Student: The target is the medium/long-chain acyl-CoA thioesterase YigI from Gammaproteobacteria: MSKLASLGYTLCEDMQGFSAIAGPYYEKTELGVVTRALEITEQHLNPQGVVHGGVSLAMMDFVIYRAIGDELTHDKQFATIQLNTNFLAAVKLGDVVYGRGRIQRSTRSVIFAEGELYTETRSTMQGTGIWKVLGSK

The starting binder is a nanobody: DVQLVESGGGLVQAGGSLRLSCAASGFAVSDDWMYWGRQAPGKGREWVSGIKGVVGKTAYASSVKGRFTISRDNAKNTLYLQMNNLKPEDTALYYCAKDEFGSARKFYWGQGTQVTVSS

Computed backbone of the complex, before any changes:
């Protein structure tokens, strides 16, 4: 049983392919807010035993994308146009990293959104980005 | 400073209606996720309803869906909870709340307003 399952988190849907490799990601809804989470294990480390920066980048992209769906709809596709991030603090083996995203502005064709990643003690990444609405699936 | 001030509570008979207000200052209600929660005597805190970000998507606890409506007036910087068909089990201290996106774990709430529903 994963550490996250014992905290009441459940595996996100469609955890396959790259998301399963970079993740797996879990989620929990509290007070109407969905939080996503990743437990850092050895698979997330570079050869020097430090968490690979790409892990945080992949998680941020996932978190924001799912948050856009939560706020709007999961029936449309969105394509990433831009994702900018700031690495704020180190992430270490055994950490649980939490993530939340939200829409800043929604238009018919373009979504501006942001995300944050954090541990129990500190923020680890801030992100902003732009997604194109591709229409209904 | 962030401040949240609730009003509109009171005593009402079952089947009645009340409208709660939450006057916000120090931030714009349109920018953050806003919530109503309640705490009944002898019970833990319960989430009631939320309105999310600039999109304004609303959500409700199953116990109040269809009876309560959350809304906001961005010009007045005020959050509302319209409560219809009130039941004795709705008796509680009601408070509004927000978290601060980007601060990770900072959460703000007001002092609350009492709602008492008599049989």
């Amino acid at each position: 049983m994963s550490k996250l399952a014992s905290l009441g988190y459940t595996l996100c849907e469609d955890m396959q392919g790259f998301s399963a490799i970079a993740g797996p990601y879990y989620e929990k809804t509290e007070l109407g807010v969905v939080t996503r989470a990743l437990e850092i294990t050895e698979q997330h480390l570079n050869p020097q035993g430090v968490v690979h920066g790409g892990v945080s980048l992949a998680m941020m992209d996932f978190v924001i994308y799912r948050a856009i769906g939560d706020e709007l709809t999961h029936d449309k596709q969105f394509a990433t146009i831009q994702l900018n991030t700031n690495f704020l603090a180190a992430v270490k083996l055994g950490d649980v990293v939490y993530g939340r995203g939200r829409i800043q502005r929604s238009t018919r064709s373009v979504i501006f959104a942001e995300g944050e990643l954090y541990t129990e003690t500190r923020s680890t990444m801030q992100g902003t980005g732009i997604w194109k609405v591709l229409g209904s699936k | 400073d962030v401040q949240l001030v609730e009003s509109g509570g009171g005593l009402v008979q079952a089947g009645g209606s009340l409208r709660l207000s939450c006057a916000a200052s120090g931030f714009a209600v349109s920018d953050d996720w806003m919530y109503w929660g309640r705490q009944a005597p002898g019970k833990g805190r319960e989430w009631v309803s939320g309105i999310k970000g600039v999109v304004g998507k609303t959500a409700y606890a199953s116990s109040v869906k269809g009876r309560f409506t959350i809304s906001r007036d961005n010009a007045k910087n005020t959050l509302y909870l319209q409560m219809n068909n009130l039941k004795p089990e709705d008796t509680a201290l009601y408070y509004c709340a927000k978290d601060e996106f980007g601060s990770a774990r900072k959460f703000y709430w007001g002092q609350g307003t009492q709602v008492t529903v008599s049989s």

Where do they meet?

Tutor: Mainly on target strands carrying V33, R100 to R105, E114 to E116 and Y118, along with the loop residues L31 and G32 and a helical stretch, D70 to L72. Numbering is sequential along each chain, with no antibody scheme. All structures and outcomes here are computed predictions, untested by experiment.

Student: The first trial is G50P in CDR2, where the glycine has no steady contact with the target. What happens?

Tutor: It is computed to be strongly favorable and becomes the current lead. Proline rests against target L31, and binder S103 and A104 gain backbone hydrogen bonds to target E116, while binder W47 and R105 each lose a hydrogen bond. The ring may fill a gap and stiffen the binder.

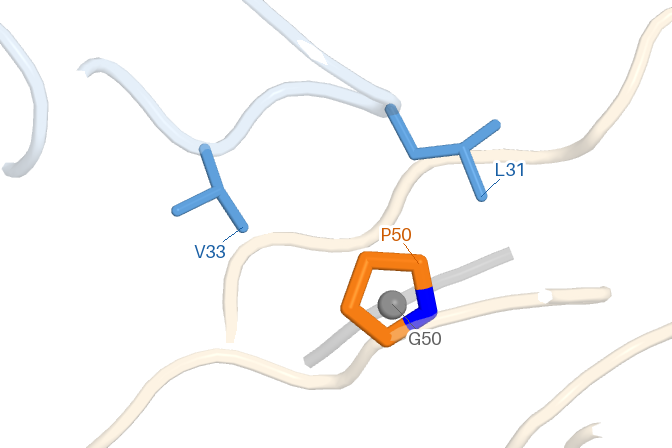
G50P beside target L31 and V33, with the old side chain gray, the new one orange and target residues blue. Only one of the repeated predictions is pictured each time, with dashes for its possible hydrogen bonds; a bond that most other predictions lack is treated as absent in the text.

Student: What about D99E in CDR3? The aspartate forms a salt bridge with target R100.

Tutor: This substitution is computed to be favorable and joins G50P in the current lead. Glutamate keeps the bridge, though it lies near the negative target E116. Its extra methylene may let it meet the arginine more comfortably.

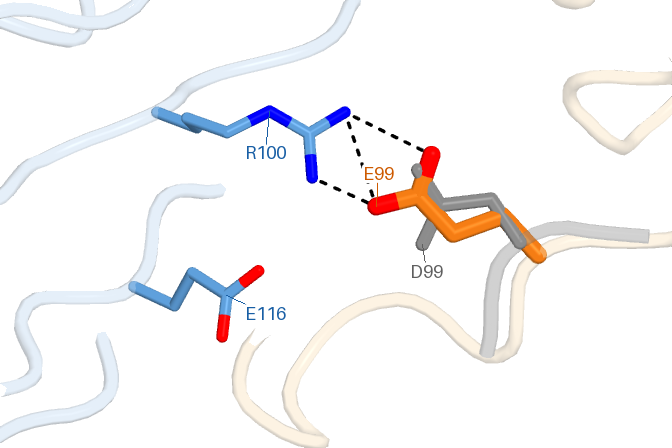
D99E with target R100 and E116.

Student: K52 in CDR2 hydrogen-bonds to the backbone of target G32. How does K52L fare?

Tutor: It is computed to be about neutral, so lysine stays. Leucine trades the hydrogen bond for hydrophobic contact with target V33, and binder K57 loses its contact with target E71. The gains and losses may cancel.

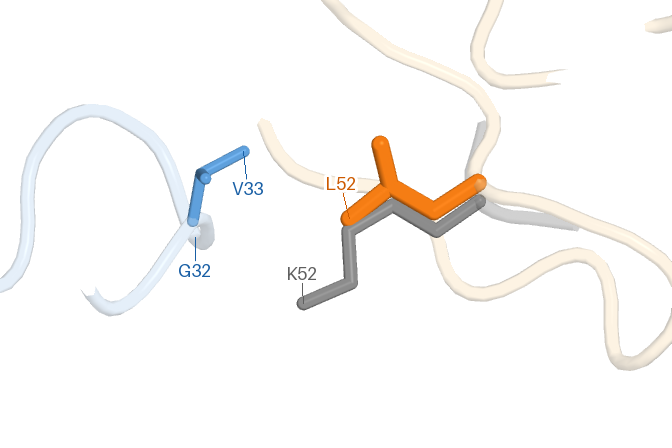
K52L with target G32 and V33.

Student: F101 in CDR3 lies across target R100 to R102 and E114 to E116. What does F101Q do?

Tutor: The change is computed to be strongly unfavorable. Glutamine only grazes target E114. A broad, flat ring probably covers these two strands in a way that a flexible polar chain cannot.

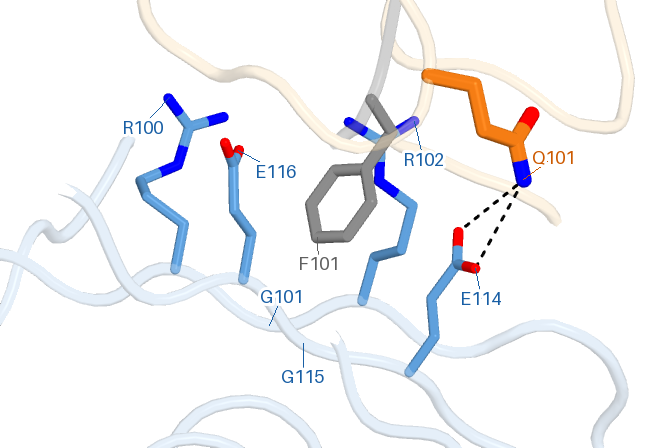
F101Q with target R100 to R102 and E114 to E116.

Student: And Y35D in CDR1? In the current lead, the tyrosine just brushes target V33 and R100.

Tutor: That is computed to be strongly unfavorable. Aspartate makes no lasting target contact, but losing such light contacts hardly explains so large an effect. Tyrosine may support the binder's own loops.

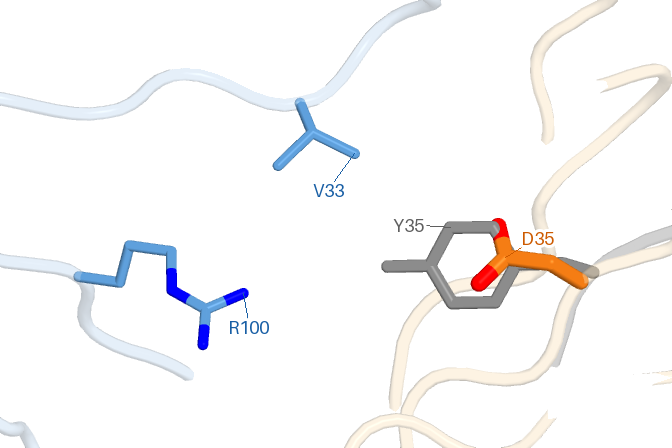
Y35D with target V33 and R100.

Student: Back at the ring spanning two target strands, what about F101E?

Tutor: Glutamate is computed to be strongly unfavorable there. The complex has no reliable predicted arrangement, so its contacts cannot be read. Loss of the ring is a likely cause, perhaps compounded by an acid near target E114 and E116.

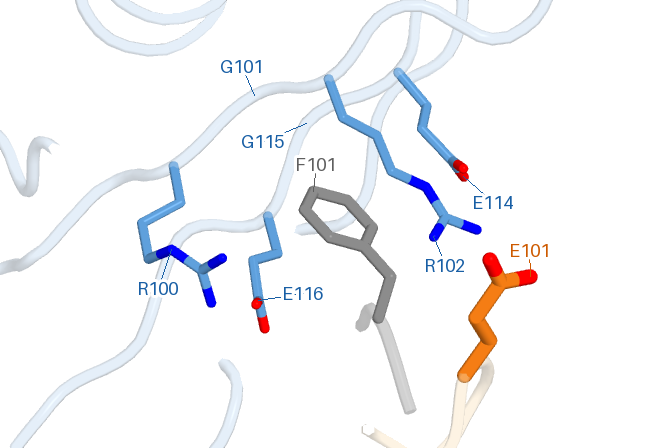
F101E laid onto the earlier design's pose, with target R100 to R102 and E114 to E116.

Student: F101N puts a short, neutral amide in place of that same ring. How does it compare?

Tutor: It too is computed to be strongly unfavorable, and the binder's placement is again uncertain. Neutral and charged replacements all fare badly, which points to the missing aromatic surface as the shared cause.

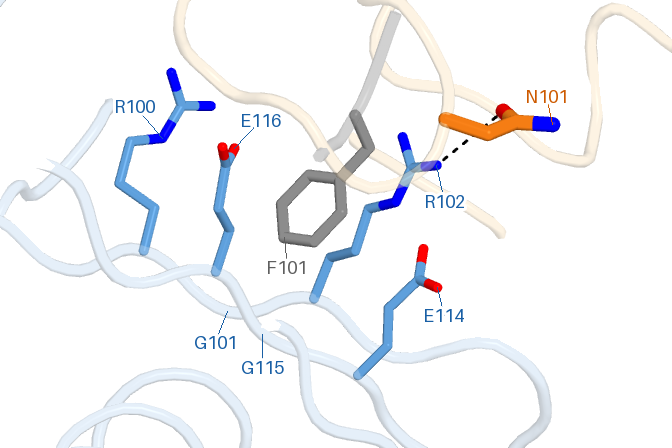
F101N with target R100 to R102 and E114 to E116.

Student: D32 in CDR1 makes a salt bridge with target R102. What comes of D32E?

Tutor: Computed to be favorable, it enters the current lead alongside G50P/D99E. The bridge persists, while binder W33 loses contact with target R100. Longer reach may improve the charge pair's geometry, though the contacts alone do not show why it helps.

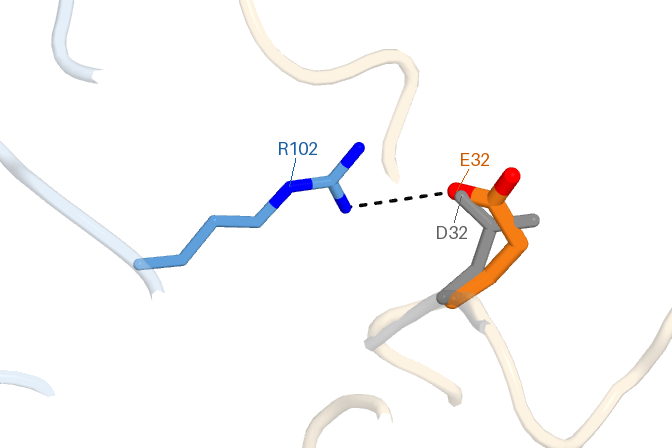
D32E with target R102.

Student: Binder Y35 now has only a glancing contact with target V33. What about Y35N?

Tutor: This trial is computed to be unfavorable. Asparagine finds no steady partner on the target. Since it is neutral, negative charge is unlikely to be the whole problem at this position, and lost bulk may matter.

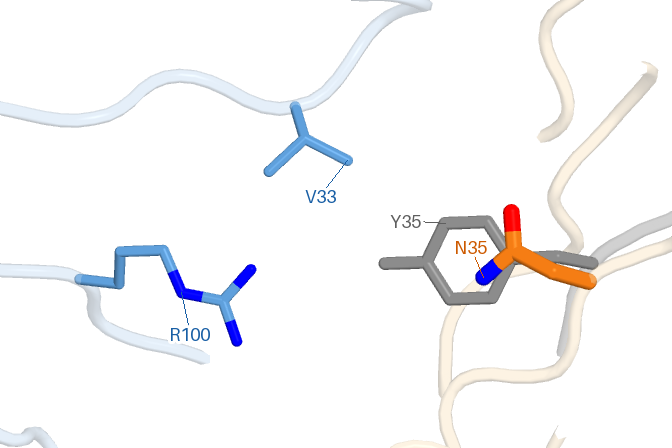
Y35N with target V33 and R100.

Student: E32Y replaces the glutamate paired with target R102. What is the result?

Tutor: Tyrosine is computed to be unfavorable. It only skims R102, and although binder D31 gains a backbone hydrogen bond to that arginine, this apparently does not repay the lost salt bridge.

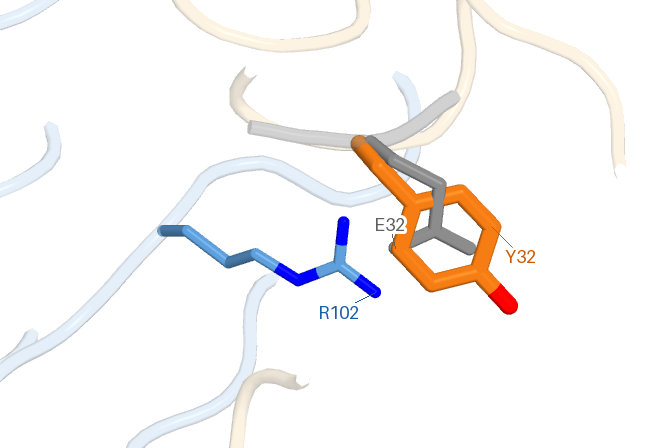
E32Y with target R102.

Student: W33 in CDR1 sits against target V33 and R102. How does W33N do?

Tutor: It is computed to be unfavorable. Asparagine loses V33 and makes only faint contact with target R100 and R102. The large indole probably suits the valine and the arginine's long side chain better.

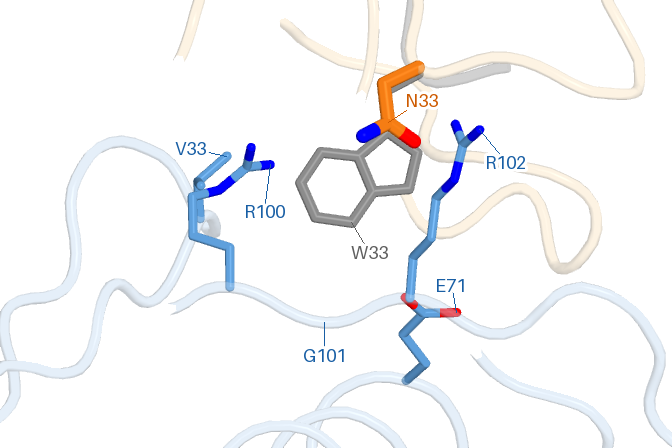
W33N with target V33, E71 and R100 to R102.

Student: Binder R105 in CDR3 leans on target Y118 and R100, bringing two positive charges close. What does R105Q do?

Tutor: The substitution is computed to be unfavorable. Glutamine keeps Y118 but loses R100. Binder V55 also loses contact with target I103, and binder G102 its hydrogen bond to target S123. These losses may outweigh any relief from repulsion.

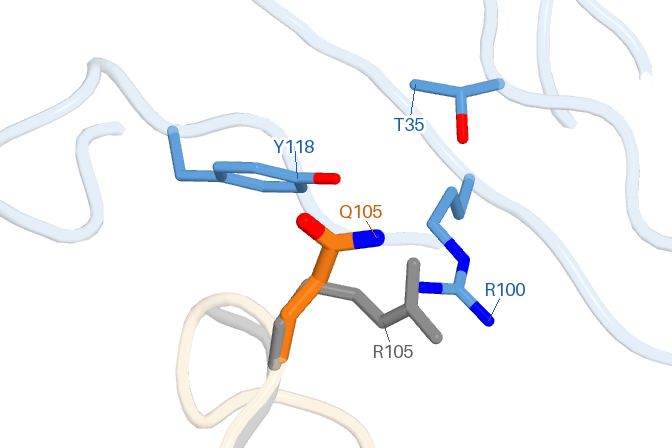
R105Q with target T35, R100 and Y118.

Student: And Y35R, at the tyrosine that lightly touches target V33?

Tutor: Arginine is computed to be unfavorable. It puts positive charge near target R100, and binder A104 loses its backbone hydrogen bond to target E116. Repulsion may contribute, but all three replacements are consistent with a structural role for the tyrosine ring.

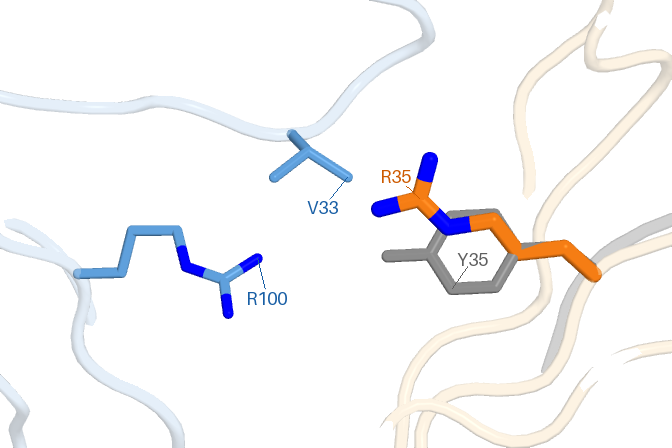
Y35R with target V33 and R100.

Student: G102 in CDR3 hydrogen-bonds through its backbone to target E116 and S123. What happens with G102V?

Tutor: Adding the side chain is computed to be unfavorable. Valine keeps the E116 bond and touches target E116 and Q126, but the S123 bond goes. A branched residue may distort a turn that glycine makes easily, despite the added contacts.

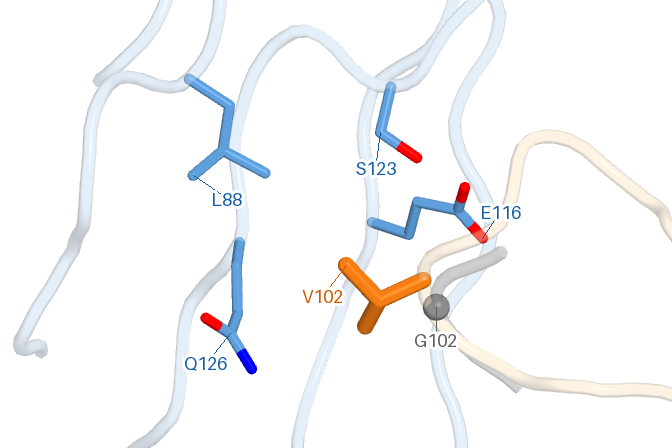
G102V with target L88, E116, S123 and Q126.

Student: Binder E99 bridges to target R100 while lying near target E116. What if E99D restores the aspartate?

Tutor: The reversal is computed to be unfavorable. Aspartate keeps the bridge and avoids E116, while binder W47 loses contact with target L31. As in the earlier comparison, reach seems to matter more than the nearby like charge.

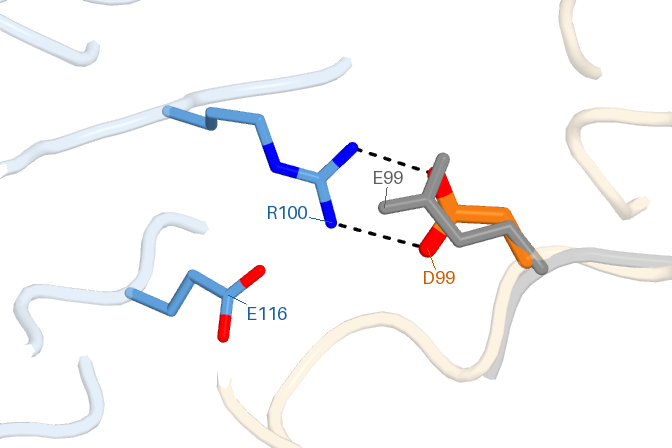
E99D with target R100 and E116.

Student: S103 in CDR3 makes a backbone hydrogen bond to target E116. How does S103D fare?

Tutor: It is computed to be unfavorable. Aspartate loses that bond and scarcely reaches target E116 and S123. Binder G102 loses its bond to S123, and binder R105 its contact with target R100. Repulsion from E116 plausibly shifts the loop.

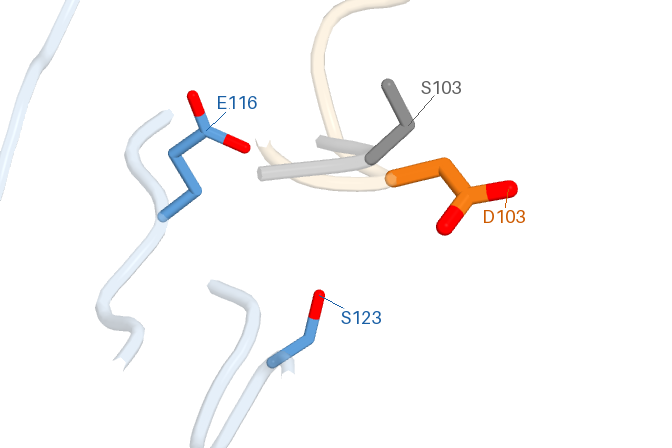
S103D with target E116 and S123.

Student: Which design ranks best overall?

Tutor: D32E/G50P/D99E, which is computed to be strongly favorable relative to the start and has a confidently predicted interface: DVQLVESGGGLVQAGGSLRLSCAASGFAVSDEWMYWGRQAPGKGREWVSPIKGVVGKTAYASSVKGRFTISRDNAKNTLYLQMNNLKPEDTALYYCAKEEFGSARKFYWGQGTQVTVSS

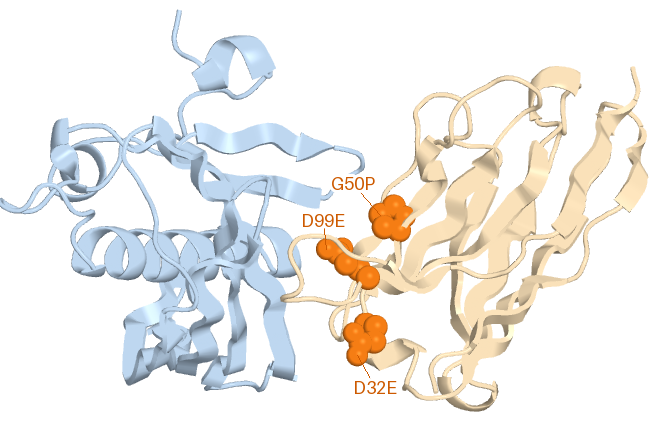
The final complex, with the target pale blue, the binder pale orange and the D32E/G50P/D99E side chains as orange spheres.

Student: So what does this target want from a binder?

Tutor: The predictions favor an aromatic ring at binder position 101 lying across the two strands, tryptophan at 33 against target V33 and R102, and proline at 50 against target L31. They favor acids at binder 32 and 99 to pair with target R102 and R100, with glutamate ahead of aspartate at both.

They also favor keeping the small binder residues G102, S103 and A104, whose backbones bond to target E116, along with arginine at 105 and tyrosine at 35, however little that tyrosine touches. Position 52 accepts lysine or leucine. The changes to avoid are polar replacements for the rings at 33, 35 and especially 101, loss of the acid at 32, a branched side chain at 102 and negative charge at 103.